User: What surface does the nanobody cover on this target, a DUF3067 domain-containing protein from Cyanobacteriota?

Target sequence: MIHSAVSVLVEPTFEQSIPPLTVNEVIDLLRERWQASYDMQLVVRRKRMYLQVMWAYLEQQSFPLNEEEYRIHIAQVVDVVNRSGQAGAVRSWLNETRDRPRLGKALSLQLQGEERLEEFLV

Starting nanobody: QVQLQESGGGLVQPGGSLRLSCAASGFTVSDYNMSWVRQAPGEGREWVSSILLASGDTYYADSVKGRFTIARDNVKNTLYLLMDSLKSDDTAVYYCARGLTILNFDSWGQGTQVTVSS

In silico complex, binder last:
Amino acid sequence: MIHSAVSVLVEPTFEQSIPPLTVNEVIDLLRERWQASYDMQLVVRRKRMYLQVMWAYLEQQSFPLNEEEYRIHIAQVVDVVNRSGQAGAVRSWLNETRDRPRLGKALSLQLQGEERLEEFLV
Amino acid sequence: QVQLQESGGGLVQPGGSLRLSCAASGFTVSDYNMSWVRQAPGEGREWVSSILLASGDTYYADSVKGRFTIARDNVKNTLYLLMDSLKSDDTAVYYCARGLTILNFDSWGQGTQVTVSS
Repeated sequence: MIHSAVSVLVEPTFEQSIPPLTVNEVIDLLRERWQASYDMQLVVRRKRMYLQVMWAYLEQQSFPLNEEEYRIHIAQVVDVVNRSGQAGAVRSWLNETRDRPRLGKALSLQLQGEERLEEFLV
Repeated sequence: QVQLQESGGGLVQPGGSLRLSCAASGFTVSDYNMSWVRQAPGEGREWVSSILLASGDTYYADSVKGRFTIARDNVKNTLYLLMDSLKSDDTAVYYCARGLTILNFDSWGQGTQVTVSS
């Protein structure tokens, strides 16, 4: 009783869009590269937004979030990155940067301005 | 101007239900991560629930999981918290909050009081 298979074949097959970041992907990268679940922060300064990898991490006794809350926090960061169209830039940065977070030295990437980022810069 | 206004609180018996509303103006609720946070007398603020902007995924604190539901109505530009099976421990002022993450809220309202009396 179902329509013909032709309707399945008309779906878009072009894979030119940048895949969105996922929470698991980001956390796995942090753990694989730097052996801890580092905190990530969105920082606004002078109407610019930066993504930072901080030197604090989930596995520290003093970290203020438990694992579930940490994952929610990372999901919120990932959502902003994806909404801004910056998933590709962030993915490349996390894979390729030659430095690591350490006390007093966060890693920082400026998120490039799309119209949606201006909504966060209020 | 960003504004958030909560309503729907009140006095309810244990096991009862309430629906909280948060009317937003000056921004579109689906463009932001939106959260409910509560504060009981003499305590710090406790994150309750969030709904994420792009995905619409929902998250809940363990203390309310299975009992509370966060939702948004993009036509009315309103955030909701549906609270079922209320307990005395749920007594608090409930705030609707906008923020980039649960560690940093940039706007919130005046709150609405929920009182669950045994």

Expert: The site is mostly helical, bordered by strand and loop residues, and mixes hydrophobic, polar and charged side chains. All structures and outcomes here are computed predictions, so real binding may differ. Numbering is sequential along each chain, not an antibody scheme.

User: Rate Thr101→Ile, in the binder's CDR3, as positive, negative or null for affinity.

Expert: The starting nanobody has no reliable placement, so Thr101 has no assignable contacts. The prediction is negative. This candidate is also unplaced, leaving no structural explanation, and the start remains the running best.

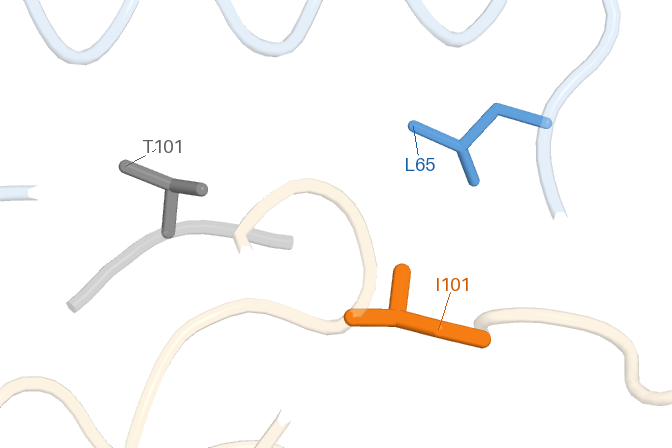
Thr101→Ile near target Leu65, with the old binder laid onto the new pose, the old side chain gray, the new one orange and the target blue. Each close-up shows one of several predicted models, with close polar atoms joined by dashes; the discussion ignores those that don't recur across predictions.

User: If we make Ser55→Lys in CDR2, do we lose affinity?

Expert: Ser55's partners are likewise unknown. Yes, predicted affinity falls. No trustworthy complex emerges to explain why, and serine stays.

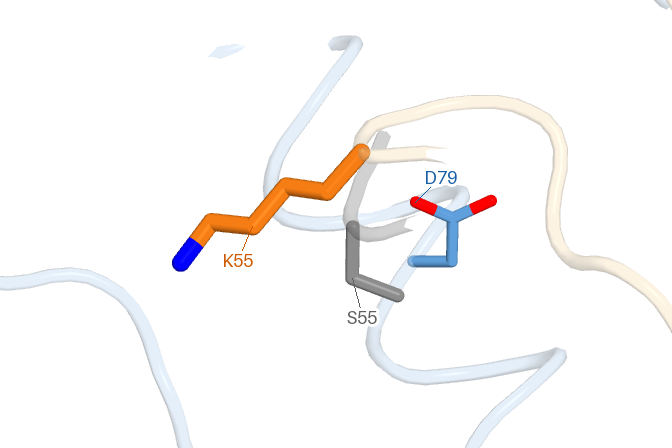
Ser55→Lys with target Asp79.

User: What verdict would you give Leu100→Phe in CDR3?

Expert: Leu100 has no defined contacts. Favourable; modelled binding goes up. The nanobody now docks credibly, with Phe100 against target Met49 and Phe120. The larger aromatic side chain probably anchors it on this hydrophobic patch. This becomes the running best.

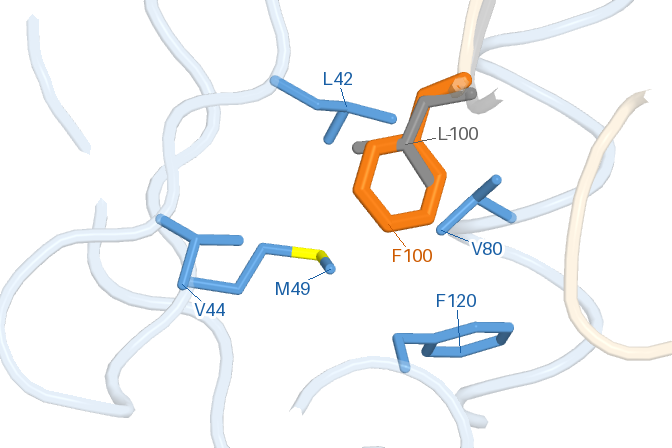
Leu100→Phe with target Leu42, Met49, Val80 and Phe120.

User: How would you rate Tyr59→Asn/Leu103→Phe?

Expert: Tyr59 in CDR2 rests on target Ile72, and Leu103 in CDR3 on target Pro64, Leu65 and His73. Strongly negative, by prediction, and the placement becomes uncertain. Asparagine may give up packing, or phenylalanine may crowd its site, but neither can be blamed separately. Both are dropped.

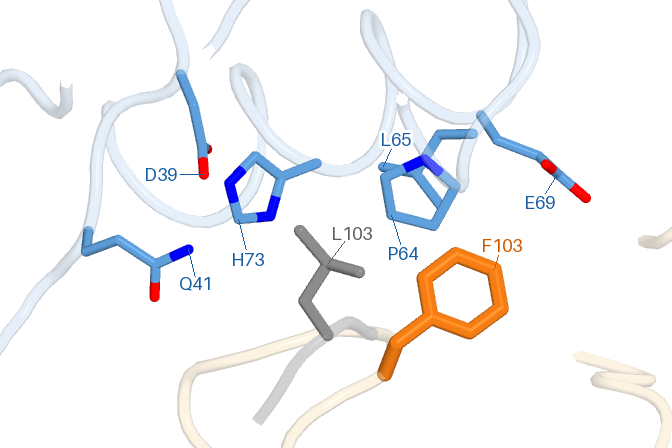
Leu103→Phe laid onto the earlier pose, with target Pro64, Leu65 and His73.

User: Does Ile102→Asn in CDR3 cost affinity?

Expert: Ile102 lies against target Leu65 and Glu69, and its backbone hydrogen-bonds to target Gln76. Yes, affinity is expected to fall. The docking is no longer dependable, perhaps because a polar amide replaces hydrophobic packing poorly. Isoleucine stays.

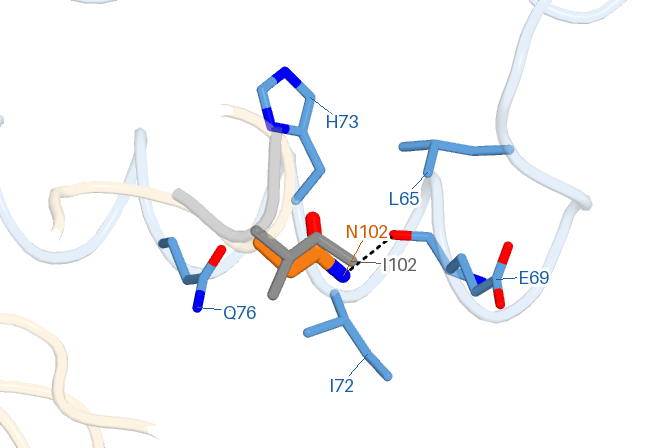
Ile102→Asn with target Leu65, Glu69 and Gln76.

User: What is your verdict on Phe100→Gln?

Expert: Phe100 contacts target Met49 and Phe120. Favourable; predicted binding rises, making this the running best. Gln100 touches target Leu42 and hydrogen-bonds to its backbone, which may compensate for the missing ring.

Elsewhere, binder Trp47 and Asp62 reach target Glu68, and binder Ile102 meets target His73. Binder Leu52 and Leu53 leave target Ala75 and Arg83, respectively, and binder Lys65 loses its salt bridge to Glu68.

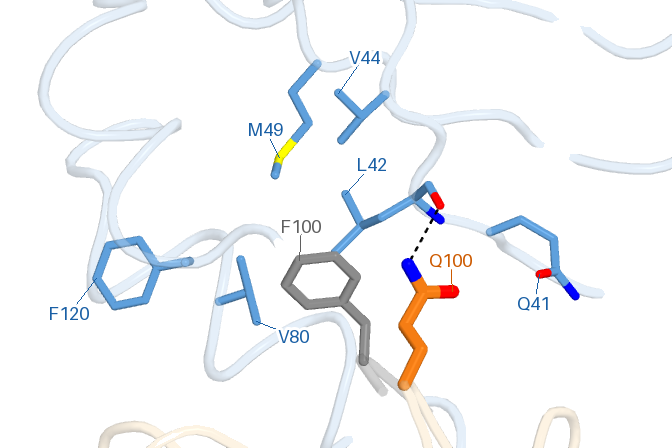
Phe100→Gln with target Leu42, Met49 and Phe120.

User: Is Ser55→Thr positive, negative or null?

Expert: Ser55 hydrogen-bonds to target Asp79 through both backbone and side chain. The prediction is strongly negative, with no convincing complex. Threonine keeps the hydroxyl, so its extra methyl may fit poorly in this design's loop arrangement. The running best stands.

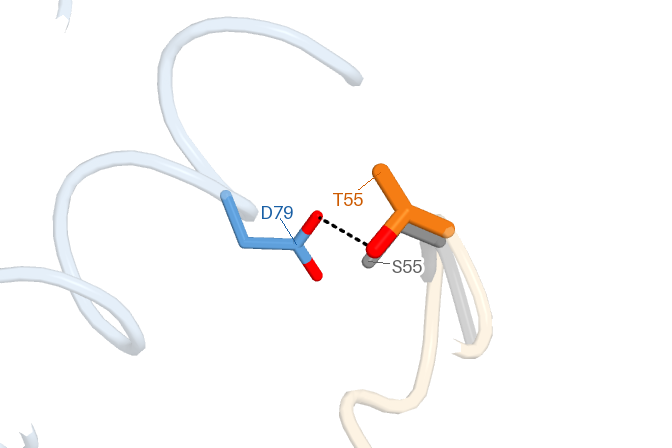
Ser55→Thr with target Asp79.

User: If we make Asp31→Trp/Ser50→Leu, do we lose affinity?

Expert: Asp31 in CDR1 has no consistent partner, while Ser50 in CDR2 only grazes target Ile72 and Gln76. Yes, computed affinity falls sharply, and the docking becomes unreliable. Either added bulk could interfere, but their effects cannot be separated. Neither is kept.

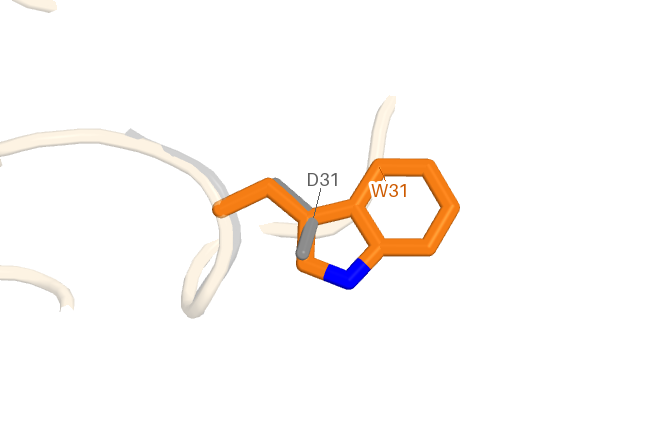
Asp31→Trp laid onto the earlier pose, with no target residue close enough to draw.

User: How do you judge Thr101→Leu?

Expert: Thr101 now hydrogen-bonds to target His73 and nestles against it and Gln76. Very unfavourable; predicted binding drops steeply, and no clear placement survives. Leucine is larger and lacks the hydroxyl, as is true of isoleucine earlier, suggesting that a small polar residue suits this spot. Threonine stays.

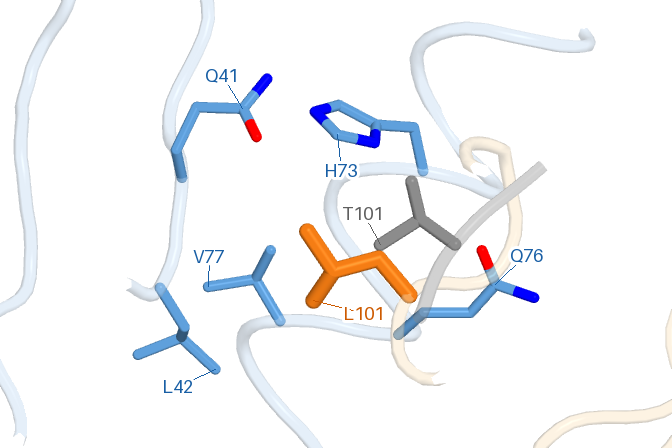
Thr101→Leu laid onto the earlier pose, with target His73, Gln76 and Val77.

User: Rate Ile102→Asn with Gln100 now in the binder.

Expert: Here Ile102 touches target Glu69, Ile72 and His73, keeping its backbone bond to Gln76. Strongly negative in the prediction, so it is discarded. The complex is again uncertain, plausibly through loss of nonpolar contact.

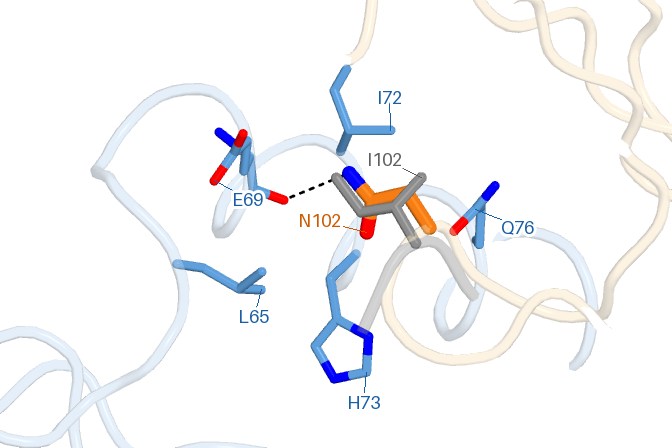
Ile102→Asn with target Glu69, Ile72, His73 and Gln76.

User: Would Ile102→Pro lose affinity?

Expert: Isoleucine starts with those same contacts. Yes, expected affinity falls greatly, and the candidate is set aside without a credible docking. Proline restricts the loop and lacks a backbone amide hydrogen, so it may disrupt the bond to target Gln76.

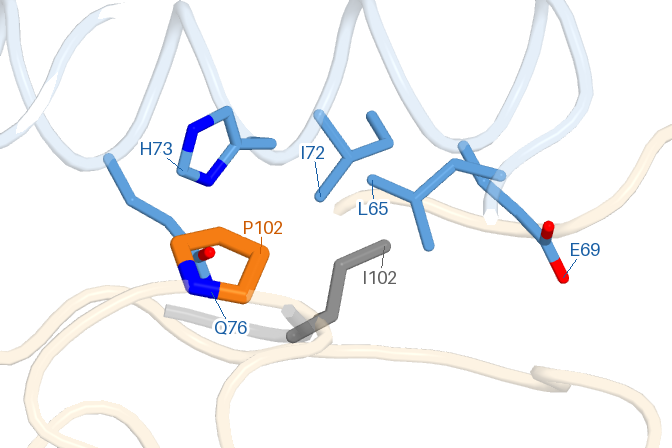
Ile102→Pro laid onto the earlier pose, with target Glu69, His73 and Gln76.

User: And your verdict on Ile102→His?

Expert: Ile102 still sits along that target helix. Very unfavourable; modelled binding goes far down, with no settled placement. Isoleucine stays, and all three replacements suggest that its branched hydrophobic shape matters.

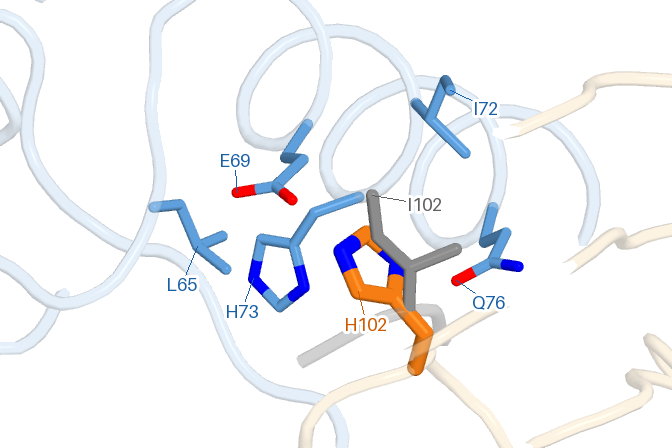
Ile102→His with target Glu69, Ile72 and His73.

User: Rate Ala54→Phe/Gln100→Phe for affinity.

Expert: Ala54 in CDR2 touches target Asp79 and Arg83, with a backbone hydrogen bond to Asp79, while Gln100 engages target Leu42. Positive, by prediction, and both changes carry forward.

Phe54 keeps the backbone bond and lies against target Asn82 and Arg83. Phe100 covers target Met49, Val80 and Phe120. Binder Asn33 and Leu53 gain hydrogen bonds to target Gln76 and Asp79, respectively, and binder Leu52 regains target Ala75. The contacts that binder Trp47, Asp62 and Ile102 gained with Gln100 disappear.

This candidate differs from the earlier, lower-ranked Phe100 design only by Phe54, so that ring appears to help, probably through broader packing. Whether restoring Phe100 also helps is unresolved.

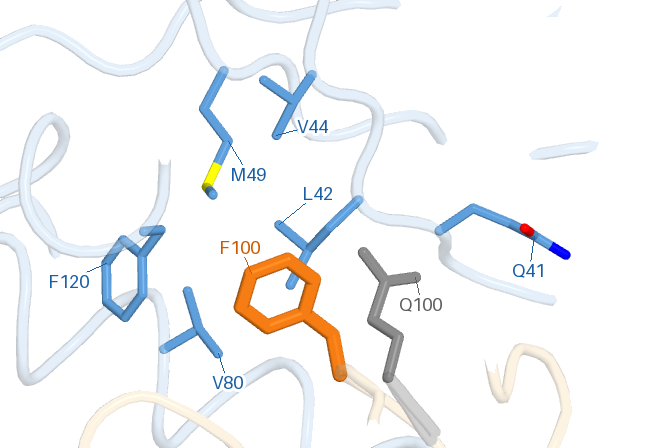
Gln100→Phe with target Leu42, Met49, Val80 and Phe120.

User: If we make Asn104→Phe in CDR3, do we lose affinity?

Expert: Asn104 only brushes target Gln41. Yes, predicted affinity falls sharply, so asparagine stays. Phe104 finds no lasting partner, and losing so light a contact does not explain the size of the drop.

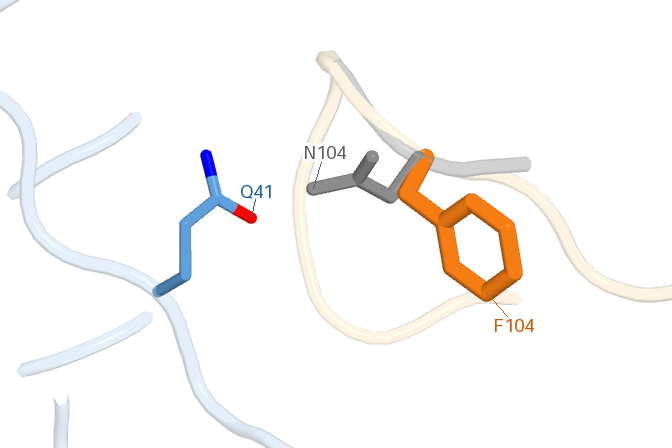
Asn104→Phe with target Gln41.

User: What verdict would you give Ser55→Thr on this running best?

Expert: Ser55 holds target Asp79 through backbone and hydroxyl. Favourable; computed binding goes up, and threonine is kept. It preserves both bonds, while binder Ile102 regains target Leu65. The same change is harmful alongside Ala54 and Gln100, so the phenylalanines may position the loops to accommodate its methyl, though the contacts do not show how.

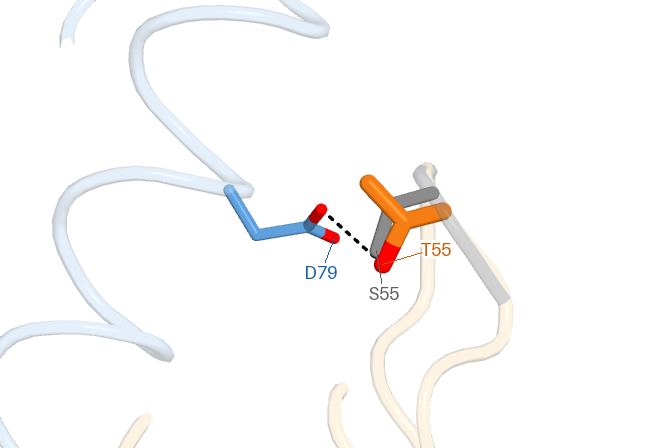
Ser55→Thr with target Asp79.

User: Rate Asn104→Phe with Thr55 in the binder.

Expert: Asn104 now hydrogen-bonds to target Gln41. Strongly negative, the prediction says, and the change is dropped. Phe104 again makes no stable contact. Both attempts suggest that a compact polar side chain fits here better than a ring.

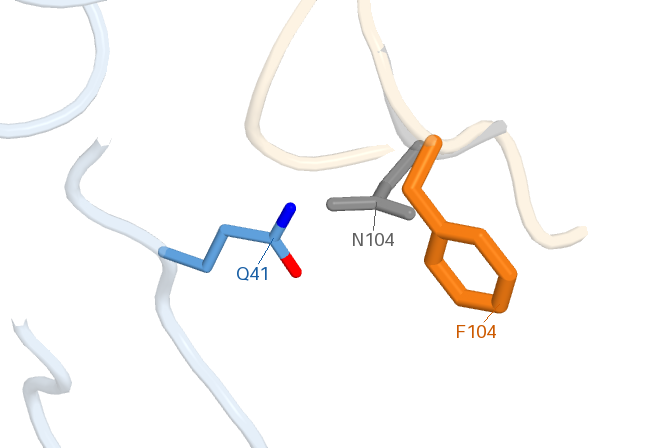
Asn104→Phe with target Gln41.

User: Which design is best overall?

Expert: The one carrying Ala54→Phe/Ser55→Thr/Leu100→Phe. It is predicted to bind far better than the start, with moderate confidence in its interface.

Final sequence: QVQLQESGGGLVQPGGSLRLSCAASGFTVSDYNMSWVRQAPGEGREWVSSILLFTGDTYYADSVKGRFTIARDNVKNTLYLLMDSLKSDDTAVYYCARGFTILNFDSWGQGTQVTVSS

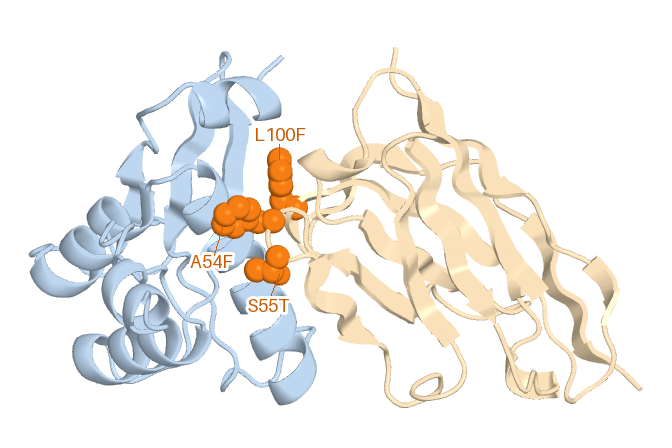
The whole final complex, with the target pale blue, the binder pale orange and side chains that differ from the start as orange spheres.

User: What does this target want from a binder?

Expert: In CDR3, the predictions favour Phe100 on the target patch of Leu42, Met49, Val80 and Phe120, although glutamine does better when binder position 54 is alanine. They favour aliphatic Ile102 and Leu103 around target Leu65, flanked by small hydrogen-bonding residues: Thr101 for target His73 and Asn104 for target Gln41.

In CDR2, they favour backbone bonds from positions 53 to 55 to target Asp79, an aromatic ring at 54 against target Asn82 and Arg83, and a hydroxyl at 55, where the choice of serine or threonine depends on the surrounding design.

They argue against larger hydrophobic residues at binder positions 101 and 104, and against asparagine, proline or histidine at 102. Lys55 is disfavoured in the starting design, while Tyr59→Asn/Leu103→Phe and Asp31→Trp/Ser50→Leu are disfavoured as pairs.